Substitutions in a nanobody modelled against ribosomal protein uL22

The target, bacterial large ribosomal subunit protein uL22: MIVVKNNSVSKSARKVRQVSDLIRRKKVEEALRILRFNDKKEISIMLTKLLNSGLQIASDSEKYDLDNLIVETIEVNEGPTLKRIQPRAQGRAFRIRKRTSYVTVALKEA

The starting binder, a nanobody of 114 residues: DVQLQESGGGLVQAGGSLRLSCAASGSIFDFFGLGWWRQAPGKEREFVARIYFYGITTLADSVKGRFTISIDSAENTLALQMNRLKPEDTAVYYCFAKLGDDYWGQGTQVTVSS

Backbone model:
Amino acid sequence: MIVVKNNSVSKSARKVRQVSDLIRRKKVEEALRILRFNDKKEISIMLTKLLNSGLQIASDSEKYDLDNLIVETIEVNEGPTLKRIQPRAQGRAFRIRKRTSYVTVALKEA
Amino acid sequence: DVQLQESGGGLVQAGGSLRLSCAASGSIFDFFGLGWWRQAPGKEREFVARIYFYGITTLADSVKGRFTISIDSAENTLALQMNRLKPEDTAVYYCFAKLGDDYWGQGTQVTVSS
């Protein structure tokens, strides 16, 4: 089983799940095809890169048939909320909150 | 309907080079994987090289360091650059594509003389 993680996803867990639910338990080939044509481009590109990292690990190990890999699990958990201070005229500071997600993907041979 | 057409095969002396090309019907970027297999007389077809989506490549141990697989996006072709050829590389080379099902070209003969 191959496990890959992205703990720096700058999208809410809810938004990431809208896309990750489409590819859970699919063959990696089909998952990549789904992501290529999905309207949520930023999340789809992020998940595509994550799957490709898993494929690279599987290829380097020489223990897997890449054509038979499936997306066994995708776990999407809330990460930290990032806080930014933006200066404003009149000397007041203003905080921006940015939600993040932790995404973990497990690949296995079918 | 996927159609694959190989080209670039021929006769070459040991130590020489050849470049094989494979043209596909439709966009070559639609395939999950593309590759090359070869079959020598009296032997089973064997894996040579494969390139996966986003450029992940795998080569057979017998050709590592001598062969390079690539996609030429401008020509919409899969290429196999074969350097330092040996007589044991003599075979029919088949283009392979994966798009759900497996697709094979008709093959191109590569003959390496000693």

The site comprises the target's helical residues Glu29, Leu32, Arg33, Arg36, Asn52, Leu55, Gln56 and Ser59, with loop residues Lys27, Glu62, Tyr64, Leu66 and Asp67. Every structure and binding effect described here is computed, not measured. Numbering runs sequentially along each chain, following no antibody scheme. Each mutant is built on the running best, and substitutions always belong to the binder.

(1) The first mutant combines p.Ile28Val (CDR1), p.Thr58Arg (CDR2), p.Lys98Arg and p.Asp102Asn (both CDR3). The original residues have no assignable contacts, since the starting binder cannot be placed reliably. With these substitutions, predicted affinity is higher, and the mutant becomes the running best. Binder Arg98 forms a salt bridge with target Glu29 and lies against Asp67, despite the like charge of nearby Lys27. Binder Arg58 hydrogen-bonds to the target's Tyr64 backbone. The arginines plausibly anchor the pose, although neither is tested alone here.

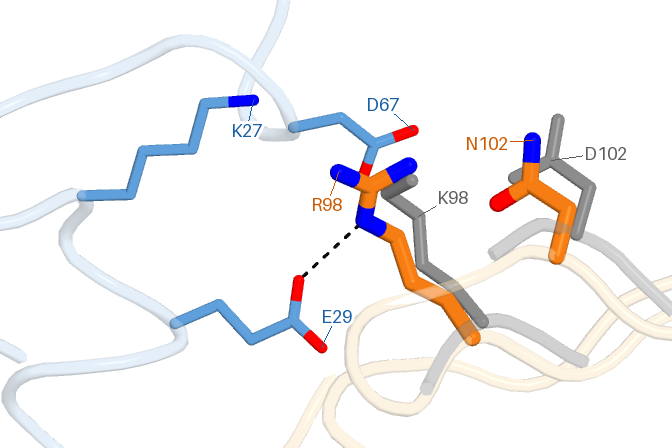
Substitutions p.Lys98Arg and p.Asp102Asn with target Lys27, Glu29 and Asp67; old side chains are gray, new ones orange and target residues blue. Only one of the repeated predictions is pictured each time, with dashes for its possible hydrogen bonds; the text counts only contacts that most of the models share.

(2) In CDR2, p.Thr57Ile replaces a threonine that grazes target Ser59. Modelled binding is improved, and the substitution is retained. Isoleucine is just as peripheral, so the contacts do not explain the gain.

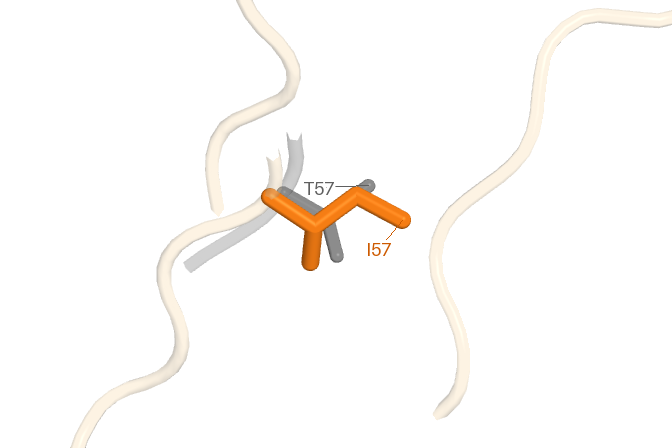
Substitution p.Thr57Ile, with no target residue near enough to draw.

(3) This mutant carries p.Phe32Tyr, p.Tyr54Asn, p.Arg58His and p.Gly100Tyr. Beforehand, Phe32 (CDR1) rests on target Glu29, Leu32 and Leu66, and Tyr54 (CDR2) on Thr48 and Asn52. Arg58 bonds to the target's Tyr64 backbone, and the backbone of Gly100 (CDR3) to Glu29. Predicted binding deteriorates sharply versus the running best, which stands. No reliable pose remains, and with several contacts altered together, the cause cannot be isolated.

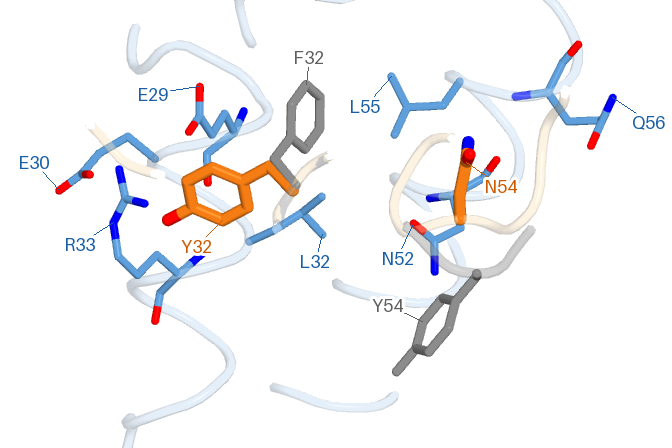
Substitutions p.Phe32Tyr and p.Tyr54Asn, overlaid on the earlier pose, near target Glu29, Leu32, Arg33, Asn52 and Leu55.

(4) Consider p.Leu34Met, p.Tyr52Phe, p.Phe53Val and p.Leu99Arg. Leu34 has no persistent contact, Tyr52 lies on target Leu66, Phe53 lies on Leu32, and Leu99 skims Glu29 and Arg33. The set helps predicted binding and is carried forward. Phe52 keeps the Leu66 contact, Val53 only brushes Leu32, and Met34 and Arg99 remain marginal. Elsewhere, binder Phe32 gains target Leu55, and Arg98 adds a salt bridge with Asp67, suggesting that the binder seats more closely.

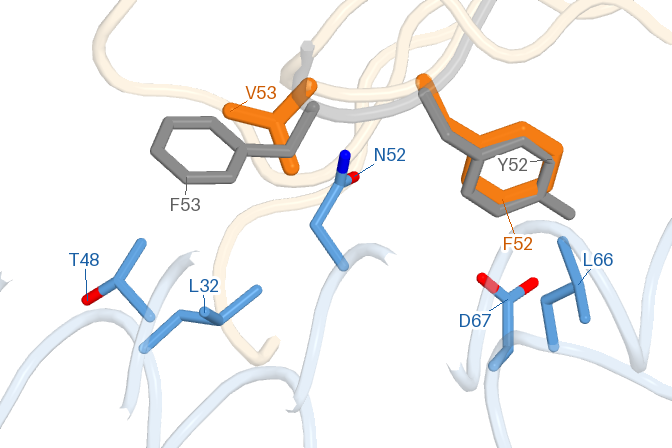
Substitutions p.Tyr52Phe and p.Phe53Val among target Leu32, Thr48, Asn52, Leu66 and Asp67.

(5) The pair p.Asp30Trp and p.Phe52Asn alters a CDR1 aspartate salt-bridged to target Arg36 and the ring covering Leu66. Once both are present, expected affinity is far lower, and the mutant is discarded. It has no dependable pose. Losing either the charge pair or the hydrophobic cover could be responsible.

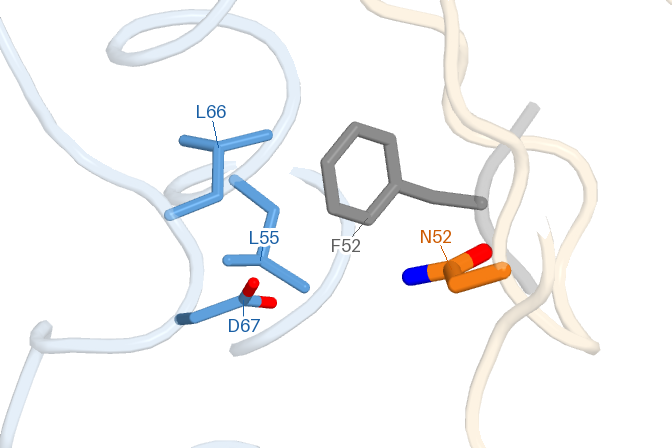
Substitution p.Phe52Asn beside target Leu55, Leu66 and Asp67.

(6) Next, p.Ile56Val and p.Gly100Phe change a CDR2 isoleucine resting on target Leu55 and Gln56 and the glycine bonded to Glu29. Computed binding is severely impaired, and neither is kept. The binder cannot be placed with confidence. Valine may reach the helix less well, or a ring may disturb CDR3 where glycine allows conformational freedom.

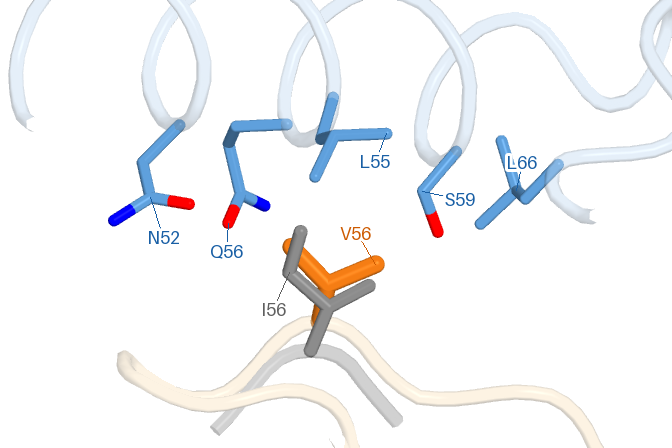
Substitution p.Ile56Val near target Asn52, Leu55, Gln56, Ser59 and Leu66.

(7) In CDR2, p.Arg50Pro and p.Arg58Lys replace arginines that respectively pair with target Asp67 and, by this stage, lie against Ser59. Modelled binding falls far below the running best, which is unchanged. No credible pose emerges. Proline cannot form the salt bridge and may distort the backbone, though a contribution from Lys58 is not excluded.

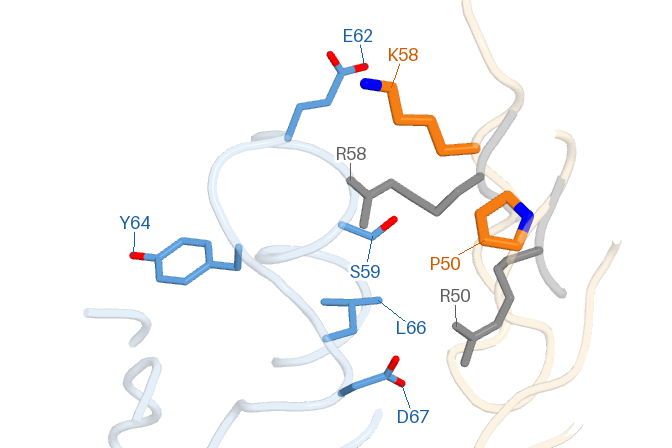
Substitutions p.Arg50Pro and p.Arg58Lys, overlaid on the earlier pose, near target Ser59, Glu62, Tyr64, Leu66 and Asp67.

(8) The single substitution p.Arg98Asn concerns the residue that bridges target Glu29 and Asp67 beside Lys27. It hurts predicted binding greatly and is rejected. Asparagine hydrogen-bonds to both acids, but a short, neutral amide appears to be a poor replacement for arginine's charge and reach.

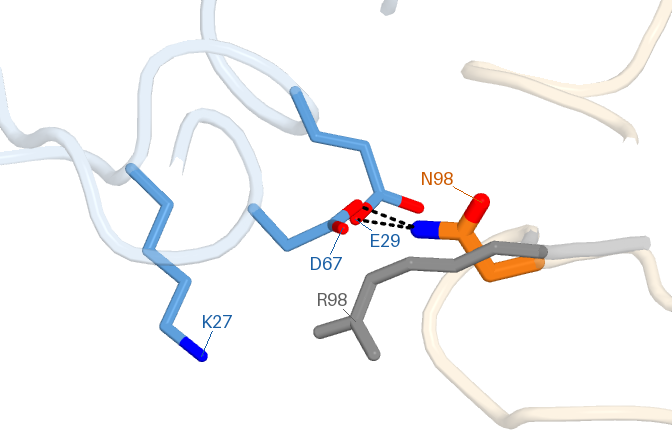
Substitution p.Arg98Asn with target Lys27, Glu29 and Asp67.

(9) This mutant combines p.Phe31Leu, p.Tyr54Gly, p.Asp101Arg and p.Asn102Asp. Of the old residues, only Tyr54 makes stable contacts, with target Leu32, Thr48 and Asn52. With these in place, predicted affinity is much lower, and the running best stands. Gly54 merely grazes Asn52, the other three stay clear of the target, and binder Phe32 gains Asp67. Glycine might loosen CDR2, but the remaining changes could equally act indirectly.

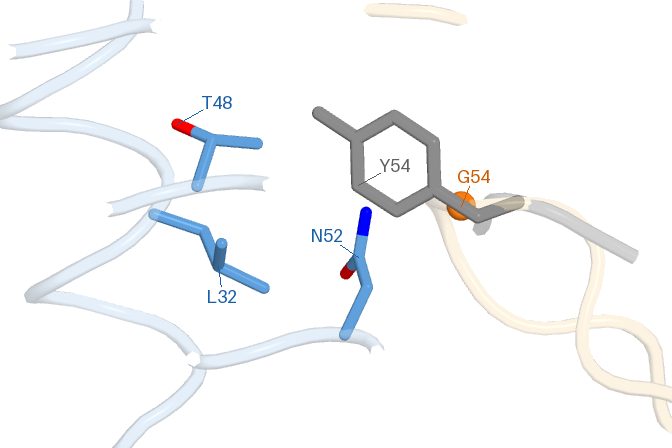
Substitution p.Tyr54Gly opposite target Leu32, Thr48 and Asn52.

(10) Here p.Phe52Tyr, p.Val53Tyr, p.Arg58Leu and p.Asn102Asp are applied together. Phe52 covers target Leu66, Val53 brushes Leu32, Arg58 rests on Ser59, and Asn102 has no lasting contact. Computed binding is strongly impaired, and the set is dropped. Tyr52 lies on Leu66 and Asp67, while Tyr53 and Leu58 only skim Arg36 and Ser59, respectively. Salt bridges from binder Arg98 to target Glu29 and from binder Lys64 to target Glu62 disappear, suggesting an unfavorable shift in pose.

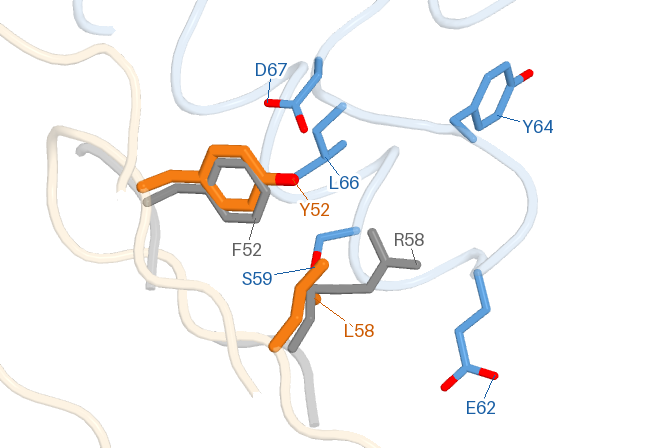
Substitutions p.Phe52Tyr and p.Arg58Leu near target Ser59, Glu62, Tyr64, Leu66 and Asp67.

(11) Substitution p.Arg98Glu reverses the charge of the residue paired with target Glu29 and Asp67. Predicted binding deteriorates steeply versus the running best, so arginine stays. No reliable pose is found. Repulsion from the two acids probably outweighs any attraction to Lys27.

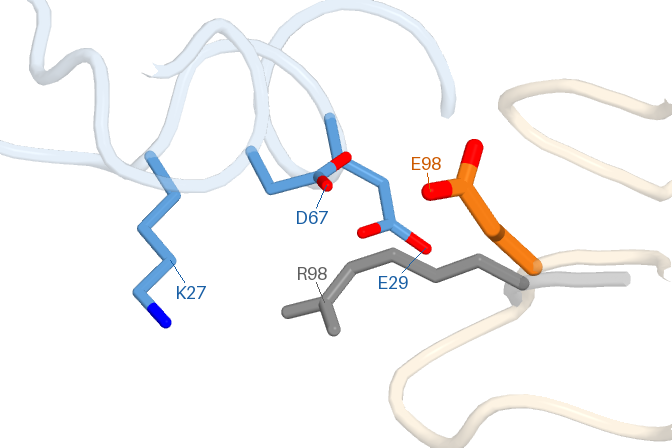
Substitution p.Arg98Glu with target Lys27, Glu29 and Asp67.

(12) Consider the CDR3 pair p.Arg99Lys and p.Gly100Tyr. Arg99 lightly touches target Glu29 and Arg33, and Gly100 makes its backbone bond to Glu29. The pair hurts modelled binding substantially and is not adopted. Lys99 grazes Glu29, while Tyr100 keeps the backbone bond, hydrogen-bonds to Glu30 and Arg33, and lies along Arg33. These added contacts do not explain the loss. Every mutant with a ring at position 100 fares poorly, suggesting loop strain, although each carries other substitutions.

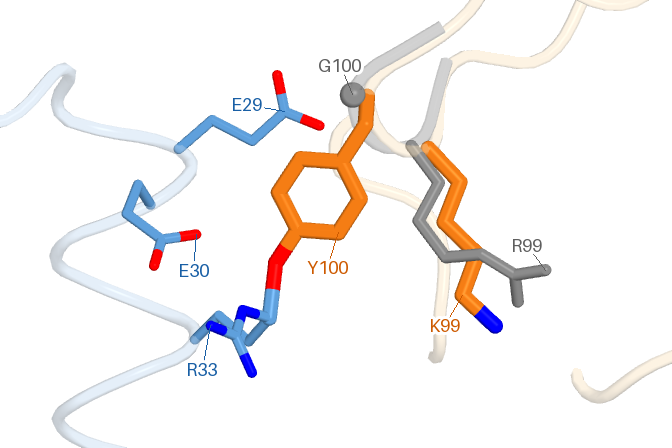
Substitutions p.Arg99Lys and p.Gly100Tyr with target Glu29, Glu30 and Arg33.

(13) In CDR1, p.Gly33Ser changes a residue with no persistent target contact. Once serine is present, expected affinity is higher, and the mutant becomes the running best. Ser33 also stays off the target, but the backbone of binder Phe29 gains a hydrogen bond to target Arg36, while the Lys64 bridge to target Glu62 is lost. Serine may hold CDR1 in a more suitable conformation.

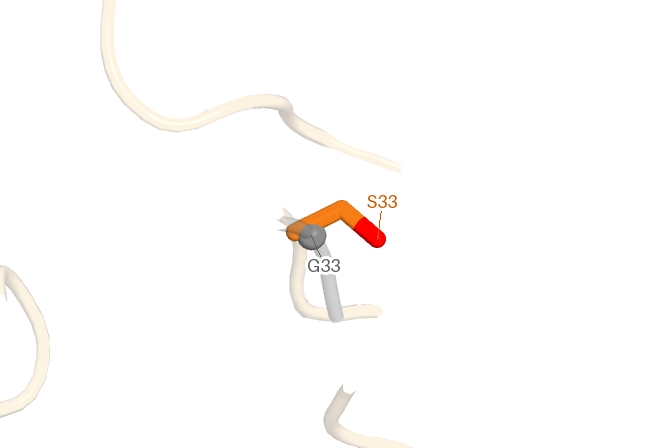
Substitution p.Gly33Ser, with no target residue within drawing range.

(14) In CDR2, p.Gly55Ser likewise replaces a glycine without stable contacts. Predicted binding is essentially preserved, and the running best is unchanged. Ser55 makes no lasting contact, but binder Val53 gains target Leu55 as Tyr54 leaves Leu32, Thr48 and Asn52. The gain and losses may roughly cancel.

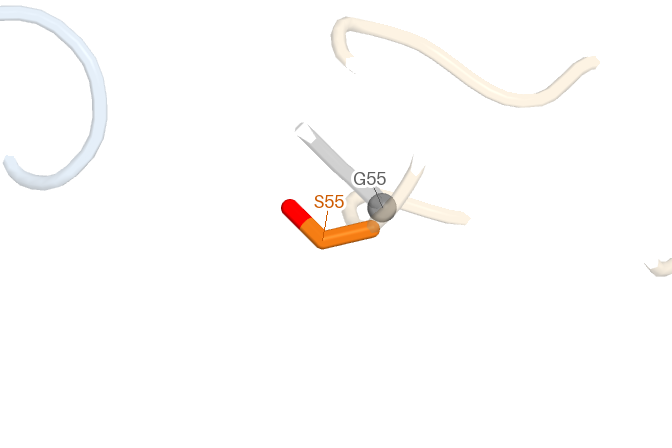
Substitution p.Gly55Ser, with no target residue close enough to show.

(15) This mutant pairs p.Tyr54Ala with p.Gly55Ser. In the running best, Tyr54 lies on target Leu32, Thr48 and Asn52, and Gly55 has no steady partner. Modelled binding improves over the running best, and both are kept. Neither new residue engages the target persistently, but binder Val53 now rests on Asn52 and Leu55. Since serine alone is neutral, alanine appears to make the difference, at least alongside Ser55, perhaps by letting Val53 settle against the helix. Smallness need not suffice, as glycine and asparagine at position 54 both occur in poorly performing combinations.

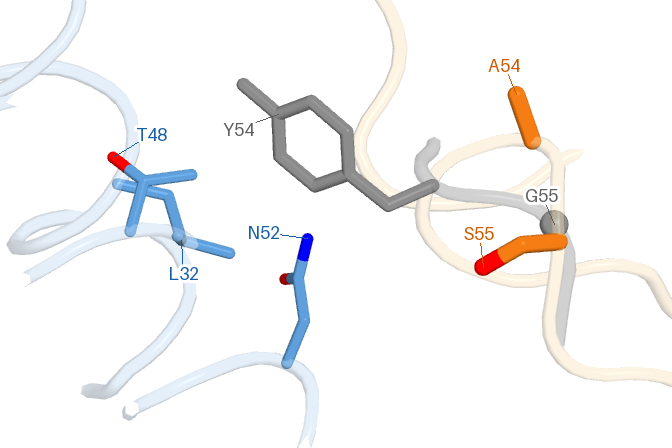
Substitutions p.Tyr54Ala and p.Gly55Ser opposite target Leu32, Thr48 and Asn52.

(16) Substitutions p.Asp30Asn and p.Arg98Tyr neutralize the residues salt-bridged to target Arg36 and to Glu29 and Asp67, respectively. They hurt predicted binding and are not retained. Asn30 still hydrogen-bonds to Arg36, and Tyr98 lies against both acids. The missing charge pairs probably account for the decline, in unknown shares.

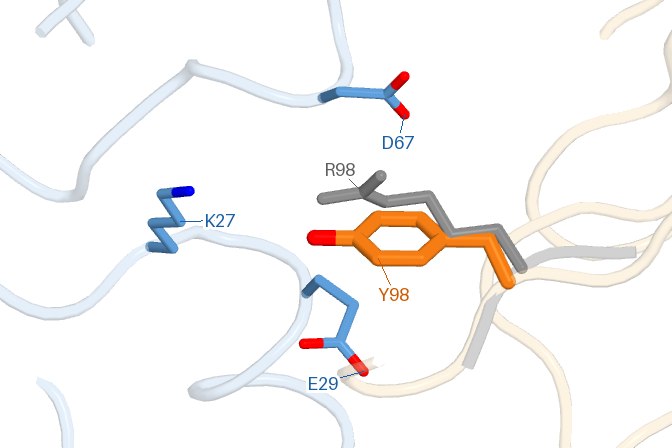
Substitution p.Arg98Tyr with target Lys27, Glu29 and Asp67.

The best design overall is mutant 15, which has a confidently modelled interface and is predicted to bind far better than the starting nanobody: DVQLQESGGGLVQAGGSLRLSCAASGSVFDFFSMGWWRQAPGKEREFVARIFVASIIRLADSVKGRFTISIDSAENTLALQMNRLKPEDTAVYYCFARRGDNYWGQGTQVTVSS

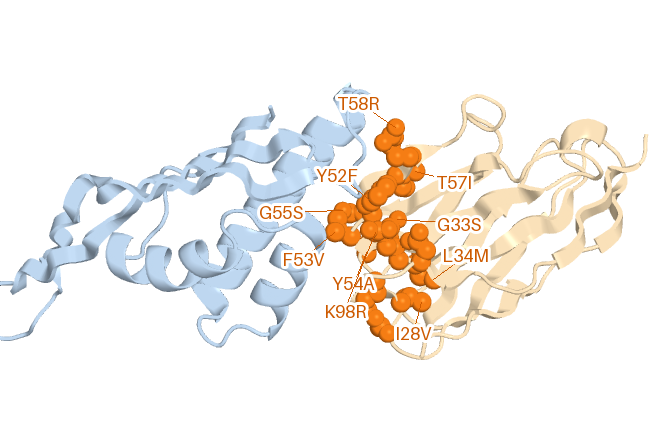
The final complex, with the target pale blue, the binder pale orange and side chains that differ from the start as orange spheres.

Against this target, the predictions favor a hydrophobic center flanked by complementary charges. The clearest requirement is arginine at binder position 98, pairing with target Glu29 and Asp67. Binder Arg50 also pairs with Asp67, and Asp30 with Arg36. At the center, binder Phe32 covers target Glu29, Leu32, Leu55 and Leu66, Phe52 covers Leu66, and the aliphatic Val53 and Ile56 meet the helix at Asn52, Leu55 and Gln56. Gly100 supplies a backbone hydrogen bond to Glu29. Away from direct contact, the predictions favor Ser33, Ile57, and Ala54 together with Ser55. They disfavor an acidic or neutral residue at position 98. On weaker evidence from combined substitutions, they also disfavor rings at position 100, loss of charge at 30 or 50, replacement of Arg58, and polar or shortened side chains at 32, 52 and 56.